An antibody Fv against a HigA family antidote protein

A glutamate on one of the target's helices is the landmark of this site, with acidic neighbors on one side and a patch of phenylalanines and leucines on the other. The target is a HigA family addiction module antidote protein from Alphaproteobacteria, possibly just one domain of it. Every structure here was modeled, so every effect on binding is a prediction and not a measurement.

Target: MPRTRTHPGEVLREEFMKPLNLSANALALALRVPATRIGDIIRTEKPRAVTADTAIRLARYFGTSPEFWLNLQSAYDLSCTLADRGAAIERDVRPRKEVAA

Starting Fv: VH: QVQLVESGGGLIQPGGSLRLSCAVSGFTFSKYRMTWVRQAPGKGLEWVSVIWRLGVELYADSVVGRFTISRDNSKNTLYLQMNSLRAEDTAVYYCASYELTARSFGSISYWGQGTLVTVSS VL: DIQMTQSPSTLSASVGDRVTITCRASQSITNFLAWYQQKPGKAPKLLIYDTSKLKSGVPSRFSGSGSGTEFTLTISSLQPDDFATYYCQQANFEGIATFGQGTKVDIK

Co-folded model of the target and the binder:
Amino acid sequence: MPRTRTHPGEVLREEFMKPLNLSANALALALRVPATRIGDIIRTEKPRAVTADTAIRLARYFGTSPEFWLNLQSAYDLSCTLADRGAAIERDVRPRKEVAA
Amino acid sequence: QVQLVESGGGLIQPGGSLRLSCAVSGFTFSKYRMTWVRQAPGKGLEWVSVIWRLGVELYADSVVGRFTISRDNSKNTLYLQMNSLRAEDTAVYYCASYELTARSFGSISYWGQGTLVTVSS
Amino acid sequence: DIQMTQSPSTLSASVGDRVTITCRASQSITNFLAWYQQKPGKAPKLLIYDTSKLKSGVPSRFSGSGSGTEFTLTISSLQPDDFATYYCQQANFEGIATFGQGTKVDIK
Repeated sequence: MPRTRTHPGEVLREEFMKPLNLSANALALALRVPATRIGDIIRTEKPRAVTADTAIRLARYFGTSPEFWLNLQSAYDLSCTLADRGAAIERDVRPRKEVAA
Repeated sequence: QVQLVESGGGLIQPGGSLRLSCAVSGFTFSKYRMTWVRQAPGKGLEWVSVIWRLGVELYADSVVGRFTISRDNSKNTLYLQMNSLRAEDTAVYYCASYELTARSFGSISYWGQGTLVTVSS
Repeated sequence: DIQMTQSPSTLSASVGDRVTITCRASQSITNFLAWYQQKPGKAPKLLIYDTSKLKSGVPSRFSGSGSGTEFTLTISSLQPDDFATYYCQQANFEGIATFGQGTKVDIK
């Protein structure tokens, strides 16, 4: 089974907020979003997805690109789906056959 | 004392491969973002790649798809696998680490002495 | 992508002179700017981070200023030890680093 990738909320918590001693409330105020949005994104259980809106706000605040956050989210979603359903999909969906040119 | 010691440089033909290593001591390696910066002879500094504590990897456009950064936290070692080498990859390659403090986050505080890679026919 | 342009490319100055090096970013980088000194045959050394903060152990004759797209490194009274090439760097939390092309300071 492929390993699940790191959720962008874990990256936000561990690589940005902790080193800066930045609380969820303080970040939410800076981003002009509800504190519960940040809390839900960074929690360890059932983390909330980073949307385009949140990605743009994070990018502005931290000096990243918005794509940085969205690519992390996409990699996480793909890895989770492969772990949960990958074997079933491989069993149920056959590759299209191609005749070598 | 903090030390970053690069090795693995040398002369290689175009299309060849090399693996650079950087042995790190004097700080808790697993807590730092690590980077490679190169400098062609007589030229300026060019960022190559970074690897984060959690394993996120970023690459300069000039090397993406050809170079792979990795780390082994149990050996305190940073790696750069360089494939499909070109003459324009000729440079001194520096191993370096980012500063951890909030004020200097994104600046590069510790540098090795570099290892020379020469790509020539 | 952000480009960092330094001026001048080289300069000559006498000991005791005030030296100013300019760095221009192609887009605003707010205060995410660092300065490095590199002597021949040596690795670069961080001088200034966050535009104006001196790294520990750096002499107080070095100072940085600016914001947005325009930044300066100033050496208030040039010393013989300041013979080097200086680089600005756009810093960010992703760890993508973009360097200026460098400014060589020759001391007479």

I will use HC and LC for the binder's heavy and light chains, numbered sequentially along each chain. Residues without a prefix belong to the target.

That glutamate is E15. In the starting model it formed salt bridges with HC R33 and HC R53, and the latter also paired with E14. HC W52, HC L54 and HC V56 covered the surrounding surface, while LC F93 and LC E94 reached toward F62, T64 and S65. Each variant was built on the best design so far, which I will call the incumbent.

1. The LC F93L variant was predicted to engage the target about as strongly as the incumbent, the starting design. In CDR-L3, the phenylalanine had rested against F16, L20 and F62; leucine kept F16 and F62 but lost L20. LC F32 picked up F62 and G63, while HC R53 lost its salt bridge to E15. These shifts may have offset one another, and the substitution was not kept.

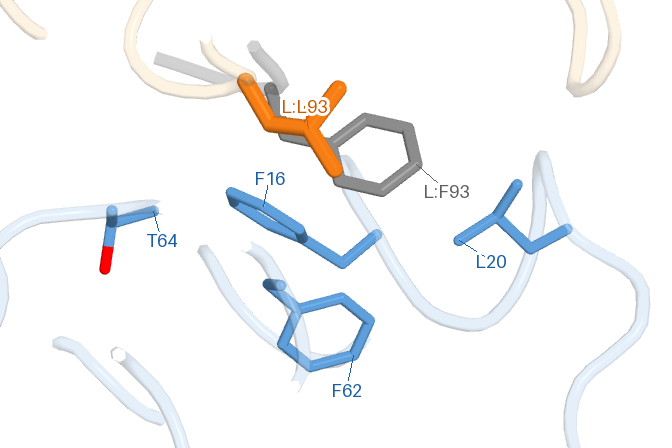
LC F93L near F16, L20, F62 and T64, with the old side chain in gray, the new one in orange and target residues in blue. Throughout, dashed lines are the polar contacts of just the one model drawn; a bond that most other predictions lack is treated as absent in the text.

2. The HC F105Y variant was expected to bind about as well as the incumbent. This CDR-H3 phenylalanine had only grazed E15, and tyrosine added a hydrogen bond to the E15 backbone. Such a bond replaces one with water, which may be why it brought no clear gain. The incumbent stayed.

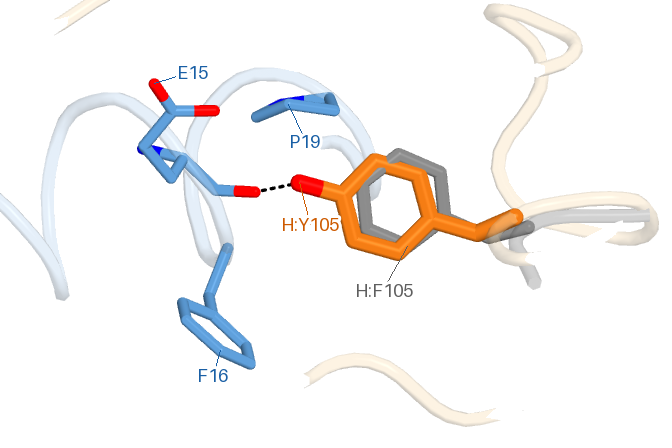
HC F105Y beside target residues E15, F16 and P19.

3. HC L100I was computed to be neutral for binding. The leucine, also in CDR-H3, had no lasting contact with the target, and isoleucine merely brushed P19. Reshaping a side chain at the rim apparently changed too little to matter, so leucine remained.

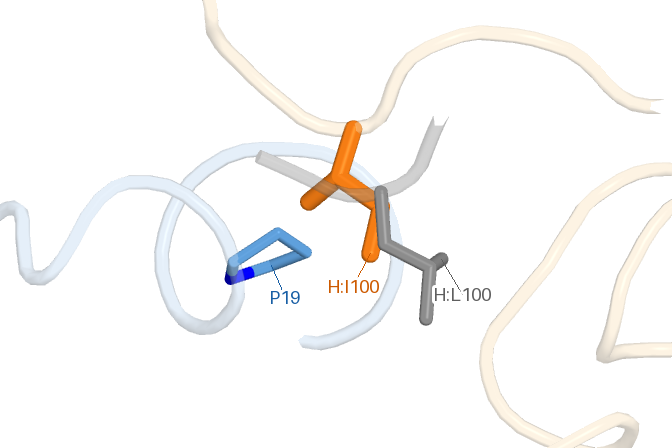
HC L100I with target residue P19.

4. With HC W52Q and HC V56T together, the predicted interaction was undermined. In CDR-H2, the tryptophan had lain across V11, E15, F16 and F68, and the valine against L72. The variant could not be placed reliably, so I have no new contacts to show you. Both substitutions put polar groups where the target is largely nonpolar, a plausible cost, but we cannot apportion it between them. Neither was kept.

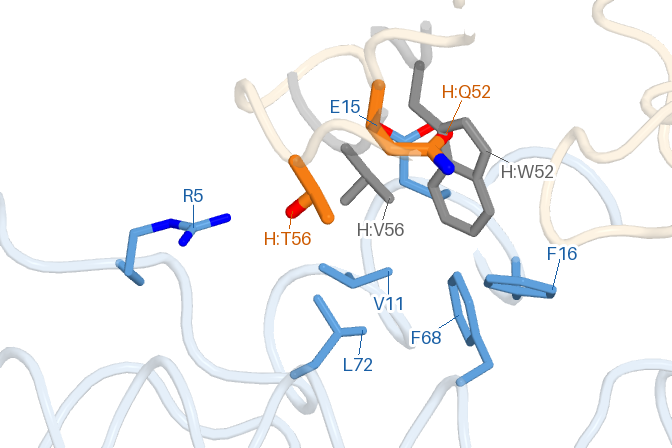
HC W52Q and HC V56T among target residues V11, E15, F16, F68 and L72.

5. The HC W52D variant engaged the target less strongly than the incumbent in the prediction, and was dropped. Again there was no trustworthy pose. Aspartate would remove the ring that covered V11, F16 and F68 and bring a negative charge close to E15, and either could account for the loss.

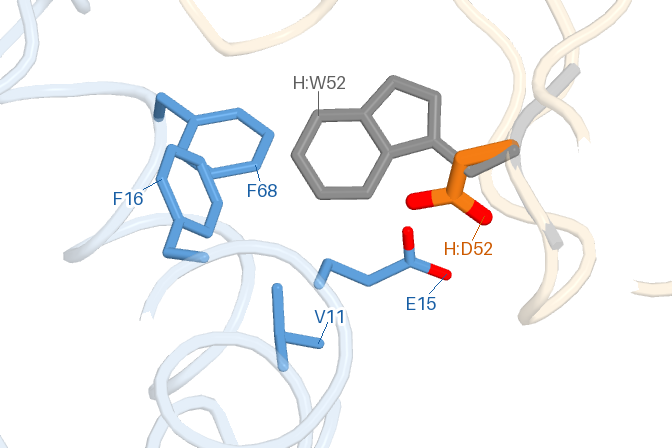
HC W52D laid onto the earlier design's pose, near V11, E15, F16 and F68.

6. The HC R33N variant was predicted to bind worse. This CDR-H1 arginine had formed a salt bridge with E15, and with asparagine the model found no dependable arrangement. A shorter, uncharged side chain presumably could not serve as the glutamate's partner. Arginine stayed.

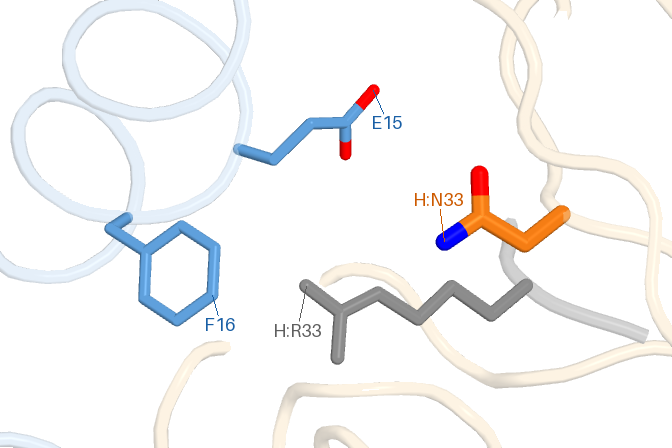
HC R33N next to target residues E15 and F16.

7. HC L100Q came out neutral for predicted binding. Where leucine had made no consistent contact, glutamine just skimmed P19, as isoleucine had. The position seemed indifferent to polar or nonpolar character, and the incumbent was unchanged.

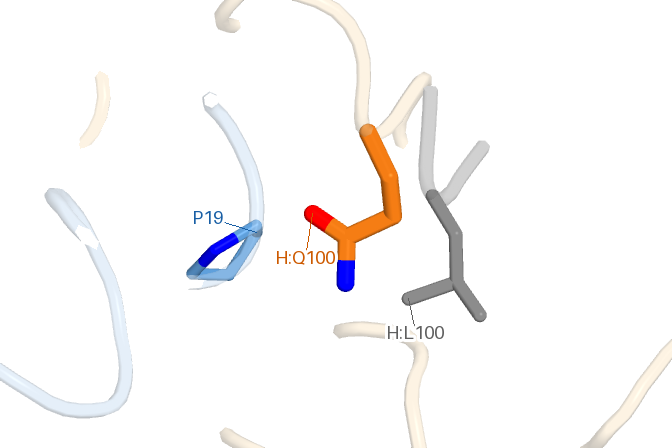
HC L100Q with target residue P19.

8. With HC L100I and LC F93D combined, the modeled interaction was essentially undisturbed. HC I100, like the leucine, stayed clear of the target. LC D93 only glanced off F16 and F62, giving up the phenylalanine's close fit there and at L20. Since HC L100I alone had been neutral, this suggested that the ring contributed little on balance. The starting design remained the incumbent.

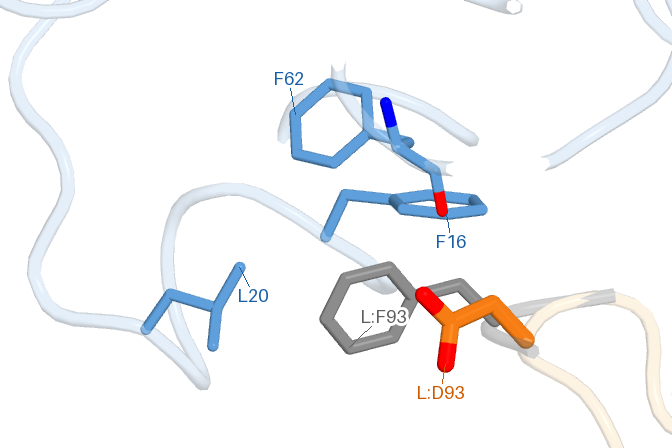
LC F93D facing target residues F16, L20 and F62.

9. The HC W52H variant was predicted to engage the target more strongly than the incumbent, and replaced it. Histidine held on to E15 and F68 but let go of V11 and F16. HC R33 gained a hydrogen bond to the E15 backbone, while HC R53 lost its salt bridge to E15. The contacts alone do not explain the gain. My inference is that a compact ring with polar nitrogens suited this border between acidic and aromatic surface, retaining a flat face that glutamine and aspartate lacked.

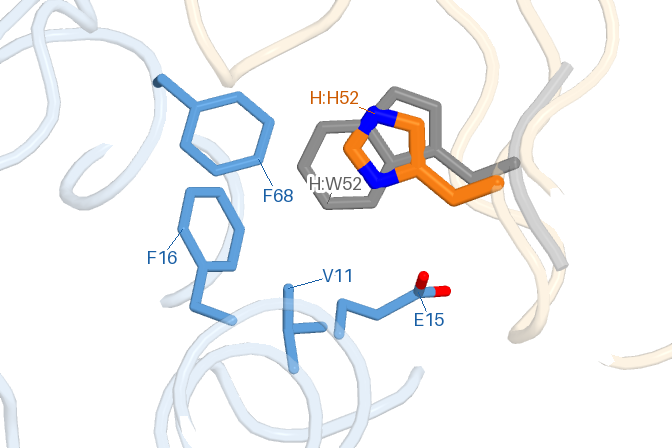
HC W52H among target residues V11, E15, F16 and F68.

10. The LC F93G variant, now built on HC H52, was computed to bind better and became the incumbent. The side-chain contacts with F16, L20 and F62 vanished, and glycine instead hydrogen-bonded, backbone to backbone, with F62 and G63. LC E94 picked up a hydrogen bond to S65, a pairing also seen at the start, while HC R33 lost its bond to the E15 backbone. Glycine's small size and flexibility probably let the two loops meet in a way that leucine and aspartate had not.

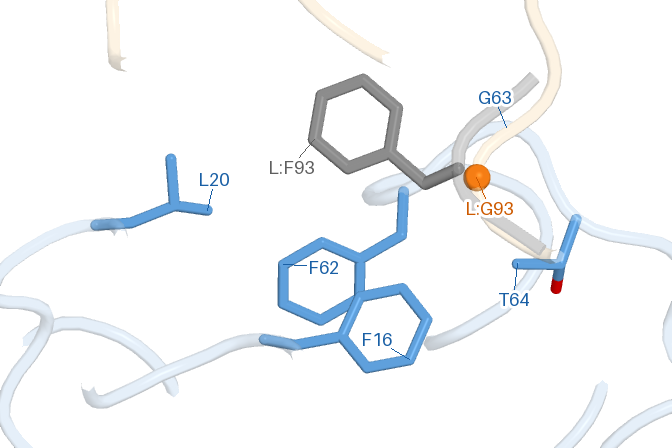
LC F93G near target residues F16, L20, F62, G63 and T64.

11. LC F32T was neutral for binding in the model. In the incumbent, this CDR-L1 phenylalanine leaned on F62 and G63, whereas threonine made no sustained contact. That packing was apparently dispensable, but removing it gained nothing, and the substitution was left behind.

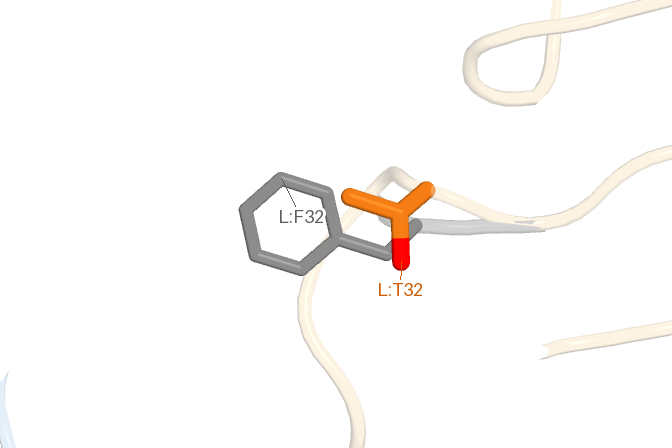
LC F32T, with the old binder laid onto the new pose and no target residue close enough to be drawn.

12. HC L54N severely undermined the predicted interaction and was discarded. The CDR-H2 leucine had nestled against E10, V11, E14 and E15, with its backbone hydrogen-bonded to E15. The asparagine variant had no reliable placement. Glutamates have nonpolar stems, and with V11 these likely formed a shelf that suited a hydrocarbon side chain much better than an amide.

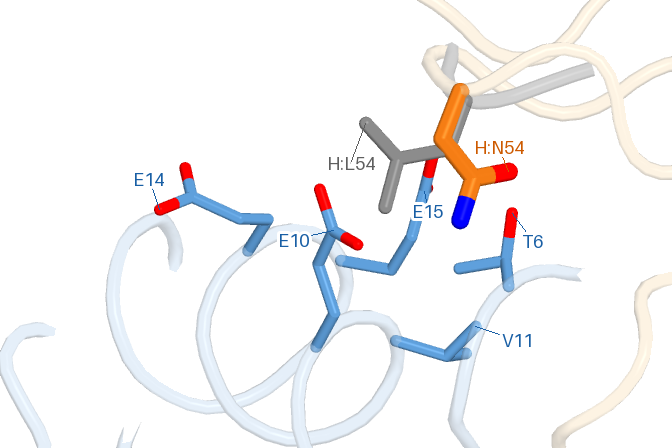
HC L54N laid onto the earlier design's pose, near T6, E10, V11, E14 and E15.

13. The HC R53D variant was expected to engage the target far less strongly than the incumbent. Arginine had hydrogen-bonded to the E14 backbone, lain against E15 and bonded to it through its own backbone. With aspartate, no convincing pose emerged. Losing that long side chain and setting a carboxylate against the glutamates probably both hurt, so arginine was retained.

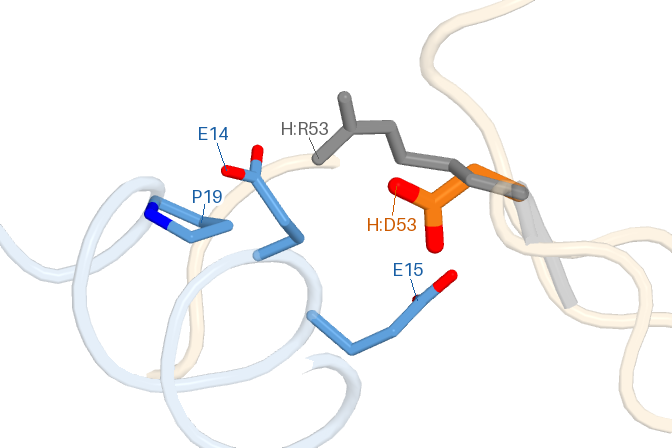
HC R53D laid onto the earlier design's pose, near E14, E15 and P19.

14. The variant carrying HC L54I and LC F32Y was predicted to bind better, and both substitutions went forward. Isoleucine kept E10, V11 and E14 but lost the leucine's contact and backbone bond with E15. Tyrosine only brushed F62, where phenylalanine had pressed against F62 and G63. Elsewhere, HC R33 settled against E15 and HC V56 against V11. The heavy-chain loops may have seated more snugly, but neither substitution was tested alone, so neither can take the credit.

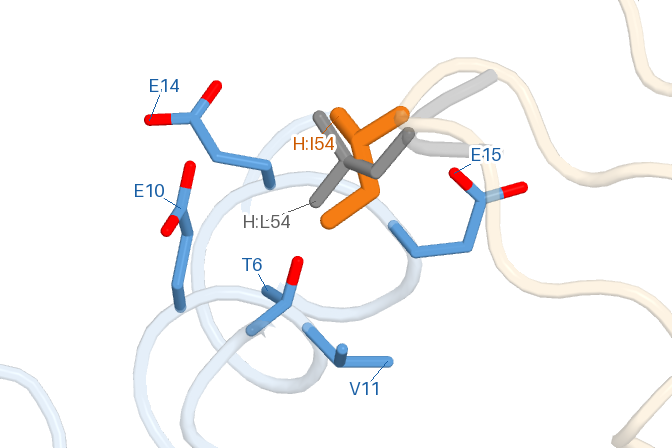
HC L54I among target residues T6, E10, V11, E14 and E15.

15. LC E94D was unfavorable for predicted binding. The CDR-L3 glutamate had rested on T64 and F68 and hydrogen-bonded to both the side chain and backbone of S65. Aspartate kept the packing but lost those bonds, and HC A102 slipped off L20. With the charge unchanged, the likely problem was a side chain one methylene too short. Glutamate stayed.

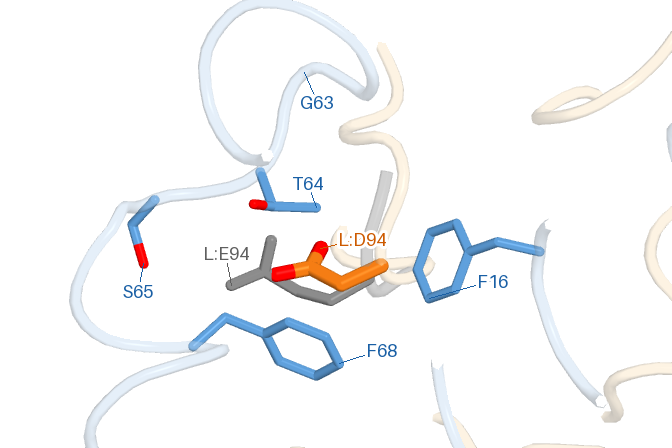
LC E94D near target residues F16, G63, T64, S65 and F68.

The best design overall was therefore variant 14, carrying HC W52H, HC L54I, LC F32Y and LC F93G. It was predicted to bind far better than the start, with a confidently modeled interface.

Final Fv: VH: QVQLVESGGGLIQPGGSLRLSCAVSGFTFSKYRMTWVRQAPGKGLEWVSVIHRIGVELYADSVVGRFTISRDNSKNTLYLQMNSLRAEDTAVYYCASYELTARSFGSISYWGQGTLVTVSS VL: DIQMTQSPSTLSASVGDRVTITCRASQSITNYLAWYQQKPGKAPKLLIYDTSKLKSGVPSRFSGSGSGTEFTLTISSLQPDDFATYYCQQANGEGIATFGQGTKVDIK

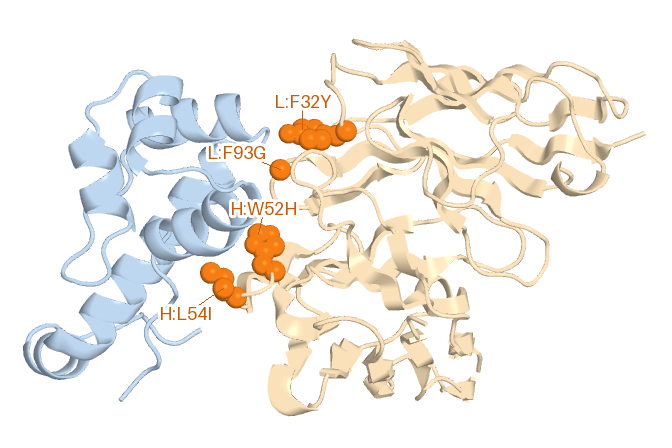
The whole final complex, with the target in pale blue, the binder in pale orange and side chains that differ from the start as orange spheres.

So what did this target want from a binder? Around E14 and E15, the predictions favored arginines at HC 33 and HC 53, a compact ring at HC 52, best as histidine, and a branched hydrocarbon at HC 54 over V11 and the glutamate stems. HC V56, HC L58 and HC A102 completed the nonpolar cover on L72, F68 and L20, respectively. On the light chain, they favored glycine at LC 93, whose backbone met G63 in the final model, and a glutamate at LC 94 long enough to reach S65. HC 100, HC 105 and LC 32 tolerated the changes tried. The things to avoid, by these predictions, were aspartate at HC 52 or HC 53, asparagine at HC 33 or HC 54, and a shorter acid at LC 94.